The target is a cupin domain-containing protein from Bacillaceae.

Target sequence: MIMENIQKSSATPDLFFNLKNNFSIRCKRNDENILYSAGSTQIPSMTDNSIGELHLSTGYIREPHWHNTGELNRLVSGSASIGTLDPNTHEIYIYRLTKPGDGVFIPMGWLHWVTGNQDNTQIELTFNNSILETTELSDVLRLTPLKIFQLAYGMDIENLNKLVSPITETVIIGPAK

Starting minibinder sequence: SAYRARMEEENREELSRAKELRAELRSEIAALKSKPKPSKVDEEEIEMLEEMLESAERKIARLEAALA

The two are predicted to dock like this:
Amino acid sequence: MIMENIQKSSATPDLFFNLKNNFSIRCKRNDENILYSAGSTQIPSMTDNSIGELHLSTGYIREPHWHNTGELNRLVSGSASIGTLDPNTHEIYIYRLTKPGDGVFIPMGWLHWVTGNQDNTQIELTFNNSILETTELSDVLRLTPLKIFQLAYGMDIENLNKLVSPITETVIIGPAK
Amino acid sequence: SAYRARMEEENREELSRAKELRAELRSEIAALKSKPKPSKVDEEEIEMLEEMLESAERKIARLEAALA
Repeated sequence: MIMENIQKSSATPDLFFNLKNNFSIRCKRNDENILYSAGSTQIPSMTDNSIGELHLSTGYIREPHWHNTGELNRLVSGSASIGTLDPNTHEIYIYRLTKPGDGVFIPMGWLHWVTGNQDNTQIELTFNNSILETTELSDVLRLTPLKIFQLAYGMDIENLNKLVSPITETVIIGPAK
Repeated sequence: SAYRARMEEENREELSRAKELRAELRSEIAALKSKPKPSKVDEEEIEMLEEMLESAERKIARLEAALA
């Protein structure tokens, strides 16, 4: 029996997408506080970069985090503050984004966070990696064995547990409550 | 109507959250302004919190008008 080489007729690359669908939601705290994300998992042909769209209302925050890629943040609407820690100098820099087009580049591996200073704050995100490996500070605090903090910093384990035990899940956008 | 009752309930819940945020922001701003030697980071934080406070104040005013 001769096996025929049957190719599927669908040759059109999947190039179109809508970032605001459920497959792209990385975090939804509520209807006004959402992180959308798309990389090669969502758009297979996009192998060199990824994008995100962060929505914050007043008083909400993209928690402190870092990842294996640089991140360009660009304000679309509203107002935000972006803070970062330079790991080489230990300096903290805080930038207010108040006009559409204001942007901040966060180098790879730098700790950073984003506050929403007005309702309807929207920030477009671009990353130079199609797959992100992100460390969220909520996970660092809630998952690291408390003994490690004691050994490294001399902290009292009972008091430390009282401080971190309210963090029961990956936060991404806070407050979680 | 059921629609109007649902909208009023949502507005009351949002108003309650906005008032809580306003109180927290006022307390935090006062604490920061009481520091004798504010850093550059402290100054940026005050500006951020004051903007959030103004936004919360506008939301409260809007919701109270809608519920009147």

All structures and binding outcomes here are computer predictions, not measurements.

Trial 1 puts aspartate in place of the binder's Ser55 and proline in place of Arg58, and binding is predicted to be looser than for the starting design, which serves as the baseline. Ser55, in helix 2, hydrogen bonds to target Thr58, while Arg58 only grazes target Gln118. The variant cannot be placed reliably on the target. Proline may disrupt the helix, or aspartate may fit poorly, but the effects are not separated.

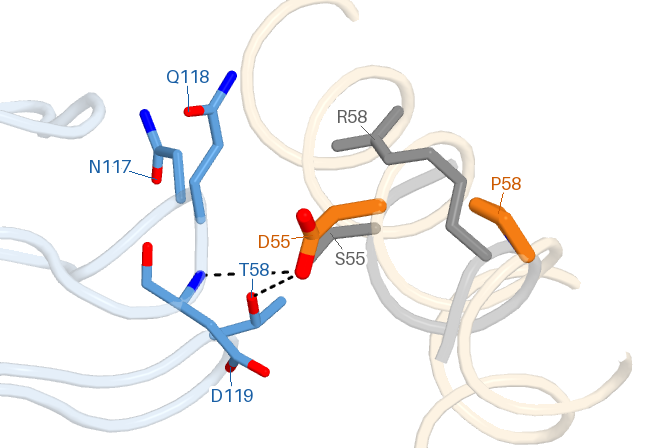
Aspartate in place of Ser55 and proline in place of Arg58, with old side chains gray, new ones orange, and target Thr58, Asn117, Gln118 and Asp119 blue. In every panel, a dashed line is a polar contact in that particular model; only those that persist from model to model count as bonds in the text.

With leucine in place of binder Glu51, the predicted interface in trial 2 is far worse than the baseline's. This helix 2 glutamate forms a salt bridge with target Arg96, hydrogen bonds to target Ser79 and Gln118, and rests against target Asn117. Leucine can supply neither charge nor side-chain hydrogen bonds, which probably explains why no dependable binding mode remains.

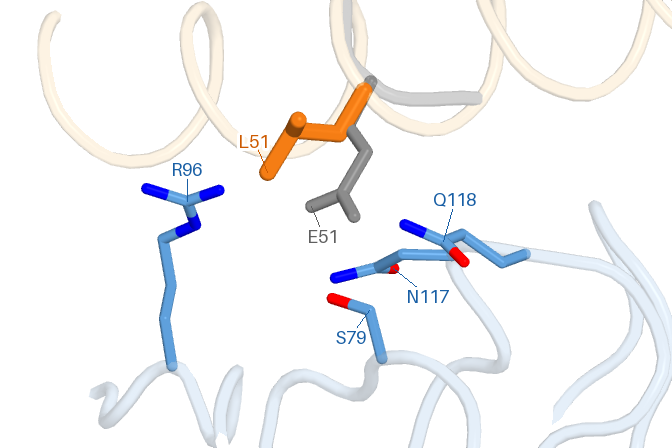
Leucine in place of Glu51, overlaid on the baseline pose, with target Ser79, Arg96, Asn117 and Gln118.

In trial 3, glutamine in place of Glu47 and asparagine in place of Glu51 are predicted to make a far poorer binder than the baseline. Both binder glutamates pair with target Arg96, and with neutral amides the binder's position becomes uncertain. Loss of the negative charge facing that arginine is a plausible cause, as is asparagine's shorter reach.

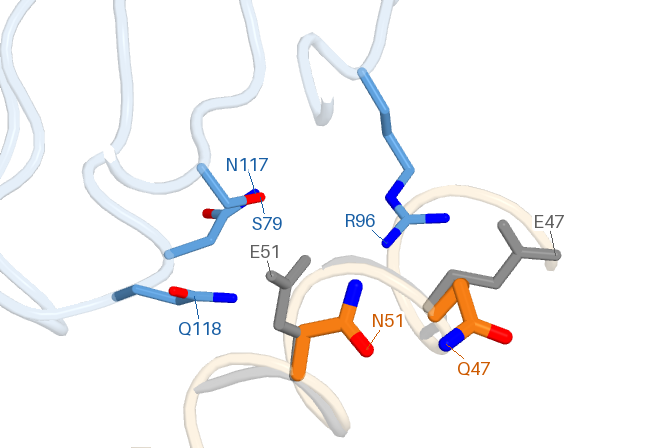
Glutamine in place of Glu47 and asparagine in place of Glu51, overlaid on the baseline pose, with target Ser79, Arg96, Asn117 and Gln118.

Introduced into the binder in trial 4, leucine in place of Val41 and isoleucine in place of Met52 are a predicted improvement, and both join the baseline. Within helix 2, Leu41 keeps valine's contact with target Ile92 and also reaches target Ile94. Met52 lies against target Thr58, Thr115 and Asn117, whereas Ile52 retains only Asn117.

Elsewhere, binder Ser55 shifts its hydrogen bond from target Thr58 to the backbone of Asn117, binder Arg62 gains a salt bridge with target Asp119, and binder Glu44 loses its packing against target Ile94. Better hydrophobic coverage or a reseated helix may help, but neither mutation can be credited alone.

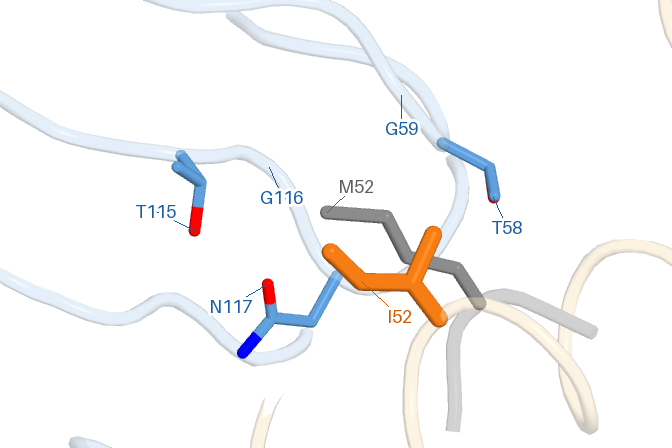
Isoleucine in place of Met52, with target Thr58, Gly59, Thr115, Gly116 and Asn117.

Trial 5 puts arginine in place of binder Met48 and lysine in place of Arg58, and modelled binding is looser than the baseline's. Met48 sits against target Ser81, whereas Arg48 only skims that surface, and Lys58 gives up a faint contact with target Gln118. Binder Leu41 also leaves the target isoleucines, and Ser55 returns its hydrogen bond to target Thr58. A long, charged side chain at position 48 may unseat helix 2.

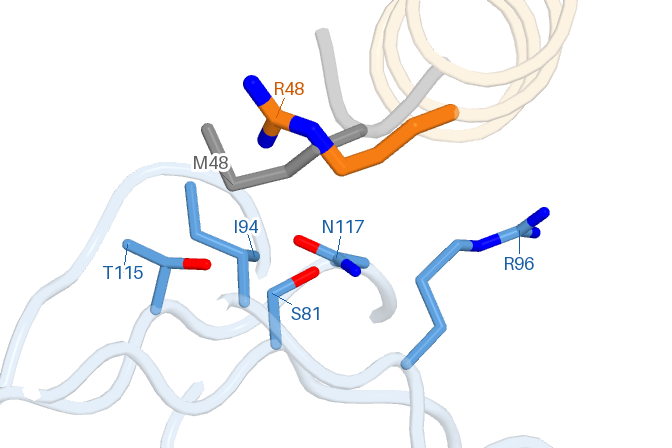
Arginine in place of Met48, with target Ser81, Ile94, Arg96, Thr115 and Asn117.

For methionine in place of binder Glu51 and phenylalanine in place of Lys59, the computed interface in trial 6 is far worse than the baseline's. The original residues form salt bridges with target Arg96 and Asp119, respectively. Neither nonpolar replacement can do so, which may be why no convincing complex emerges.

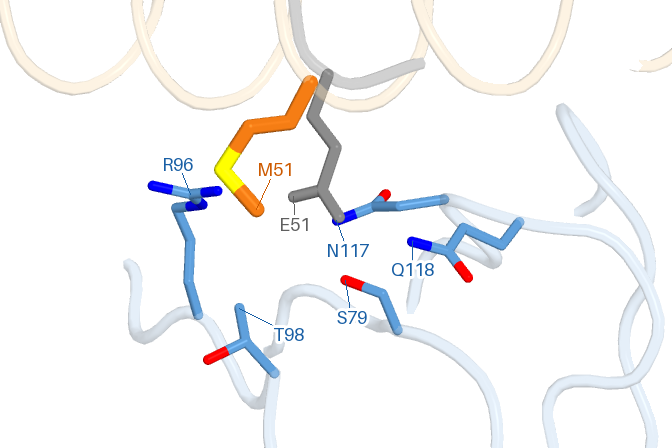
Methionine in place of Glu51, overlaid on the baseline pose, with target Ser79, Arg96, Thr98, Asn117 and Gln118.

In trial 7, glutamine in place of binder Met7 is predicted to leave binding essentially unchanged. Neither side chain at this helix 1 position engages the target consistently, and the baseline keeps methionine.

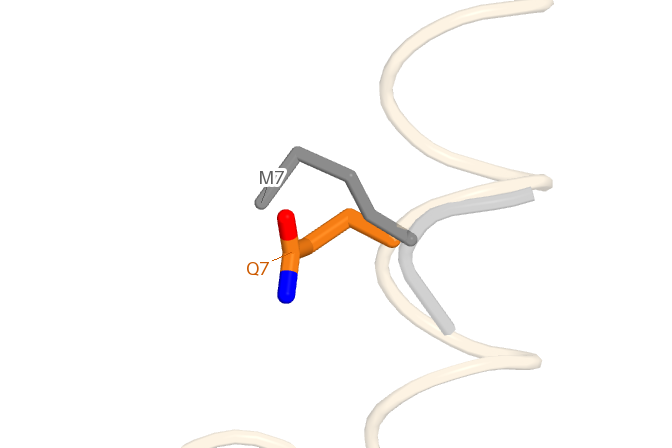
Glutamine in place of Met7, with no target residue close enough to draw.

Brought into the binder in trial 8, leucine in place of Ile52 and lysine in place of Ser55 are a large predicted setback. Ile52 leans on target Asn117, while Ser55 hydrogen bonds to that residue's backbone and nestles against target Thr58 and Gln118. The variant has no well-defined placement. Lysine may be too large for serine's niche, although leucine's different branching could also matter.

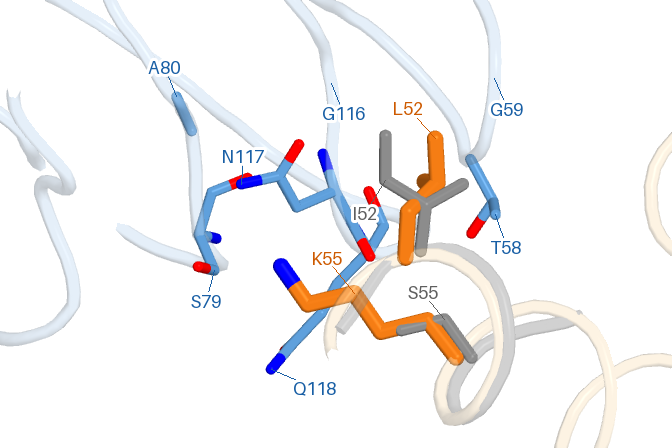
Leucine in place of Ile52 and lysine in place of Ser55, overlaid on the baseline pose, with target Thr58, Gly59, Ser79, Ala80, Gly116, Asn117 and Gln118.

Trial 9 puts arginine in place of binder Ala31 and alanine in place of Glu47, and predicted binding is tighter, so both mutations enter the baseline. Position 31, in helix 1, has no lasting target contact before or after. Ala47 gives up glutamate's salt bridge with target Arg96, and the bridge from binder Arg62 to target Asp119 also disappears. The contacts do not explain the gain, but Glu47 appears dispensable while Glu51 is present.

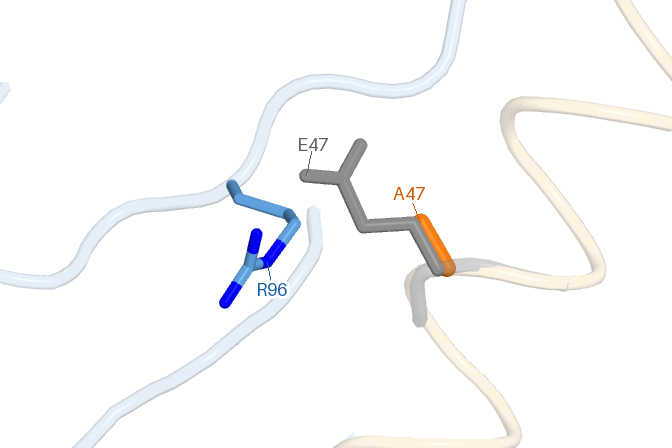
Alanine in place of Glu47, with target Arg96.

With glycine in place of binder Pro36, the predicted interface in trial 10 is about equal to the baseline's. Glycine is more flexible than proline, but neither holds a contact with the target from this loop position. The mutation is not adopted here.

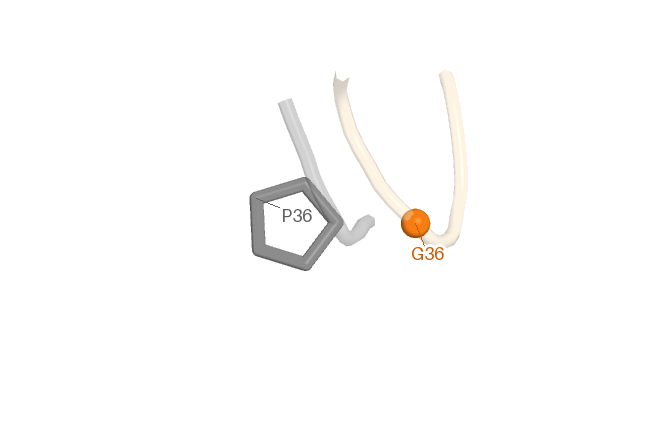
Glycine in place of Pro36, with no target residue near enough to show.

In trial 11, tyrosine in place of Glu14 and asparagine in place of Leu21 are expected to make a far poorer binder than the baseline. In binder helix 1, Glu14 lies near the like charge of target Asp119, and Leu21 covers target Thr58 and Gly59. The variant cannot be positioned with confidence. Any relief of charge repulsion seems outweighed by the loss of leucine's nonpolar surface, the bulk of tyrosine, or both.

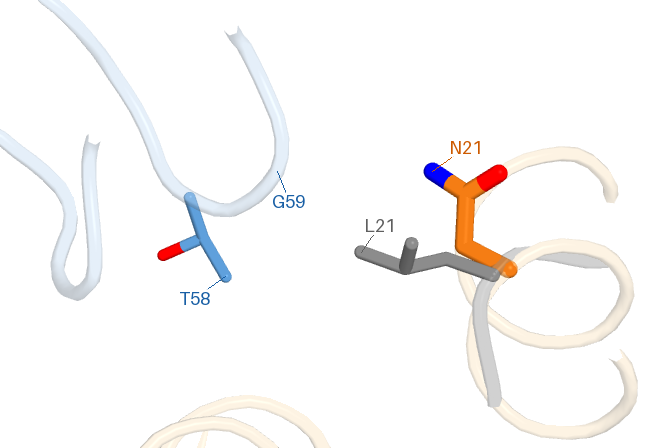
Asparagine in place of Leu21, overlaid on the baseline pose, with target Thr58 and Gly59.

Introduced into the binder in trial 12, glutamine in place of Glu51 and arginine in place of Lys59 are a major setback for modelled binding. In the baseline, Glu51 pairs with target Arg96 and hydrogen bonds to target Ser79 and Asn117, while Lys59 pairs with target Asp119. No reliable complex is found, although glutamine keeps glutamate's approximate shape and arginine keeps lysine's charge. This suggests that the charge at position 51 matters, without excluding an effect of Arg59.

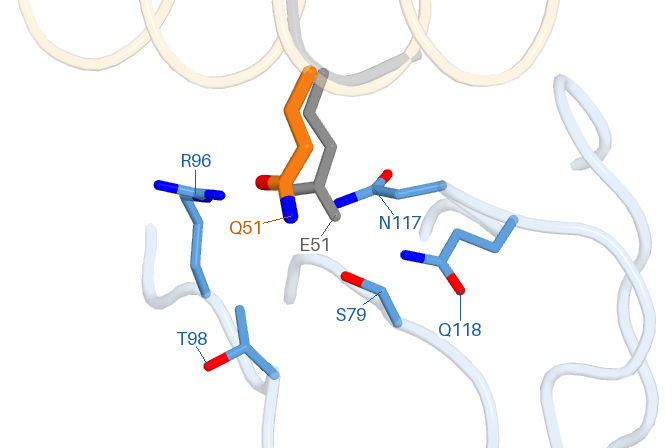
Glutamine in place of Glu51, overlaid on the baseline pose, with target Ser79, Arg96, Thr98, Asn117 and Gln118.

Trial 13 puts phenylalanine in place of binder Leu21, and predicted binding is far looser than the baseline's. Leucine contacts target Thr58 and Gly59, but the ring meets only Gly59. Binder Lys59 loses its salt bridge with target Asp119, and binder Glu14 no longer lies near that aspartate. The larger, rigid side chain may push this part of the binder out of position.

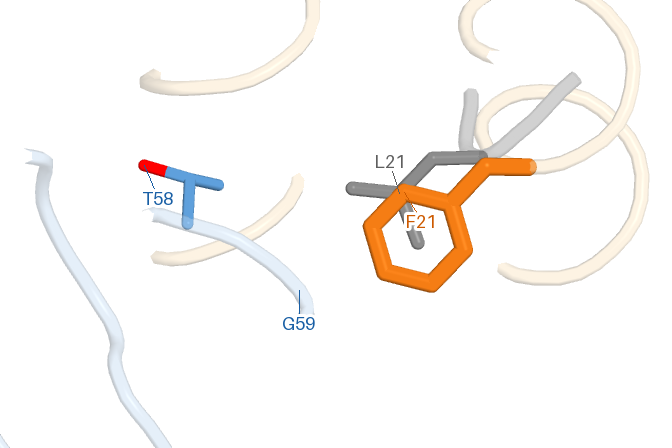
Phenylalanine in place of Leu21, with target Thr58 and Gly59.

For valine in place of binder Met48 and leucine in place of Glu51, the modelled interface in trial 14 is far worse than the baseline's. Met48 rests on target Ser81 and Thr115, beside the polar network around Glu51, and the variant has no trustworthy binding mode. Because Leu51 alone causes a large predicted loss in trial 2, this result says little about valine.

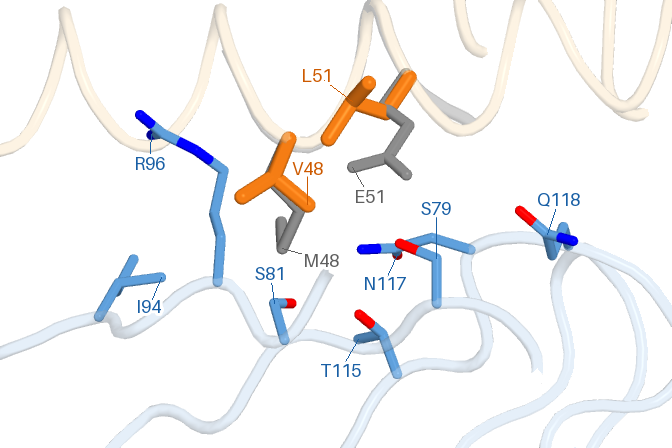
Valine in place of Met48 and leucine in place of Glu51, with target Ser79, Ser81, Ile94, Arg96, Thr115, Asn117 and Gln118.

In trial 15, lysine in place of binder Arg58 is predicted to leave binding much as it is, and the baseline stands. Arginine's glancing contact with target Gln118 disappears at no evident cost. Although the baseline has since changed, this points to Arg48 as the likelier cause of the loss in trial 5.

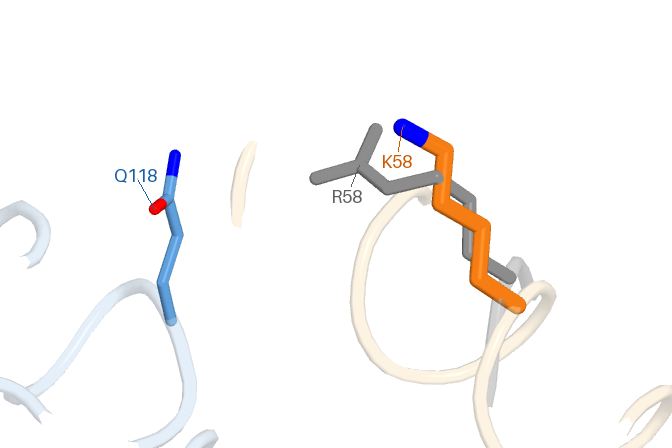
Lysine in place of Arg58, with target Gln118.

Placed in the binder in trial 16, phenylalanine in place of Arg62 is a neutral change for predicted binding and is not kept. In this baseline, the helix 2 arginine only brushes target Asp119, so there is probably little to lose. The ring finds no stable contact of its own.

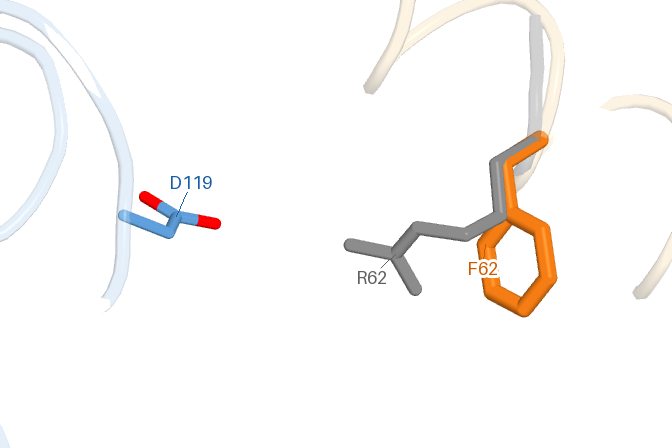
Phenylalanine in place of Arg62, with target Asp119.

Trial 17 puts aspartate in place of binder Glu44, and computed binding is tighter, making this the new baseline. Both acids make only marginal contact with target Ile94, but farther along helix 2, Arg62 regains its salt bridge with target Asp119. A shorter acid may sit more easily beside the hydrophobic patch, though the local contacts show no clear cause.

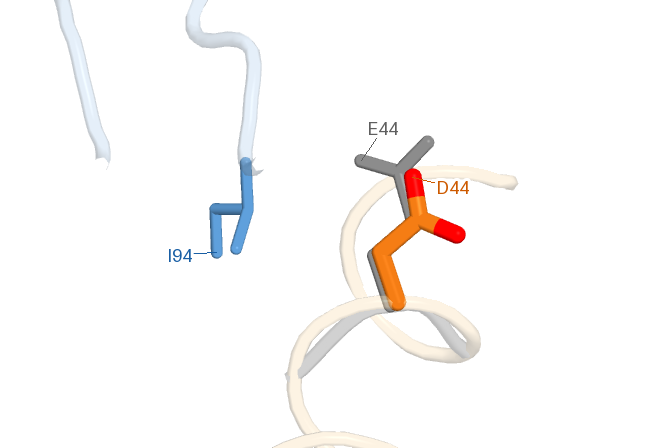
Aspartate in place of Glu44, with target Ile94.

With leucine in place of binder Ala18 and glycine in place of Pro36, the predicted interface in trial 18 is better than the baseline's, and both are kept. Neither position contacts the target persistently, before or after. However, binder Arg17 gains a hydrogen bond to the backbone of target Thr58 as binder Leu21 loses its contact with that threonine. Binder Lys59 now lies against target Asp119, and binder Glu14 is no longer close to that like charge. Since Gly36 alone is neutral on an earlier baseline, Leu18 is the likelier contributor, perhaps by adjusting how helix 1 sits.

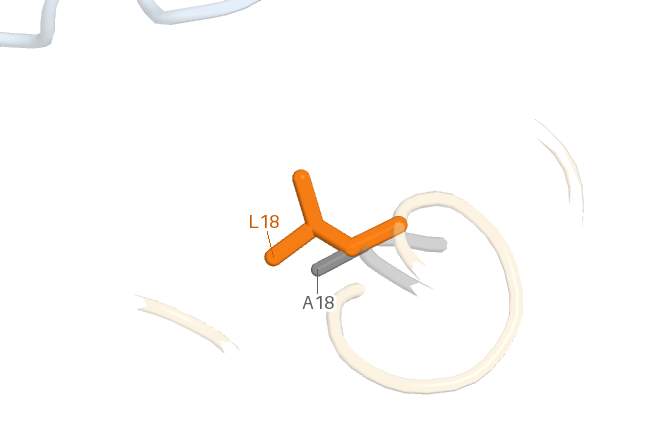
Leucine in place of Ala18, with no target residue close enough to draw.

The design from trial 18 is the best overall, with a confidently modelled interface and far better predicted binding than the start. It carries Leu18, Arg31, Gly36, Leu41, Asp44, Ala47 and Ile52.

Final minibinder sequence: SAYRARMEEENREELSRLKELRAELRSEIARLKSKGKPSKLDEDEIAMLEEILESAERKIARLEAALA

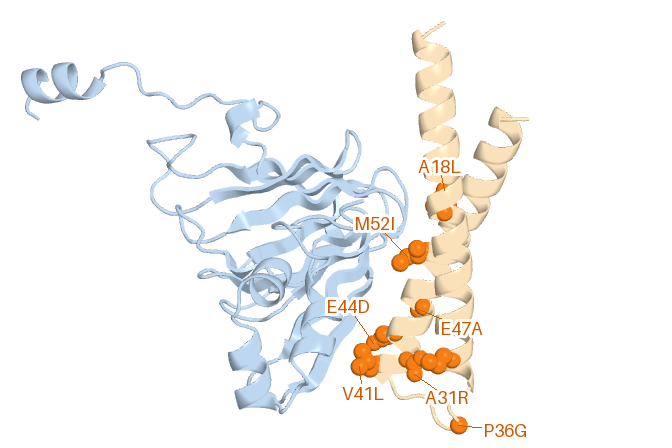
The whole final complex, with the target pale blue, the binder pale orange, and side chains that differ from the start as orange spheres.

Against this target, the predictions favor a helix that presents glutamate at binder position 51 to target Arg96, Ser79 and Asn117. Every variant lacking that glutamate fares far worse. Toward one end of the helix, they favor nonpolar side chains, with Leu41 on target Ile92 and Ile94 and Met48 on target Ser81. Binder Glu45 also lies against Ile94 but is untested, and aspartate is preferred to glutamate at position 44.

Toward the other end, the favored arrangement has Ile52 against target Asn117, a small hydrogen-bonding Ser55 at that residue's backbone, and positive Lys59 facing target Asp119, though these positions are tested only in paired mutations. Binder Arg62 offers a less consistent salt bridge to Asp119. From helix 1, Arg17 reaches the backbone of target Thr58 and rests on target Tyr60, and leucine is favored at binder position 21 and probably 18.

The predictions argue against neutralizing binder Glu51 or placing phenylalanine at position 21. Less directly, they disfavor arginine at 48, larger charged residues at 55 and proline within helix 2. The mutations tried at binder positions 7 and 36, and lysine at 58, make little predicted difference on their own.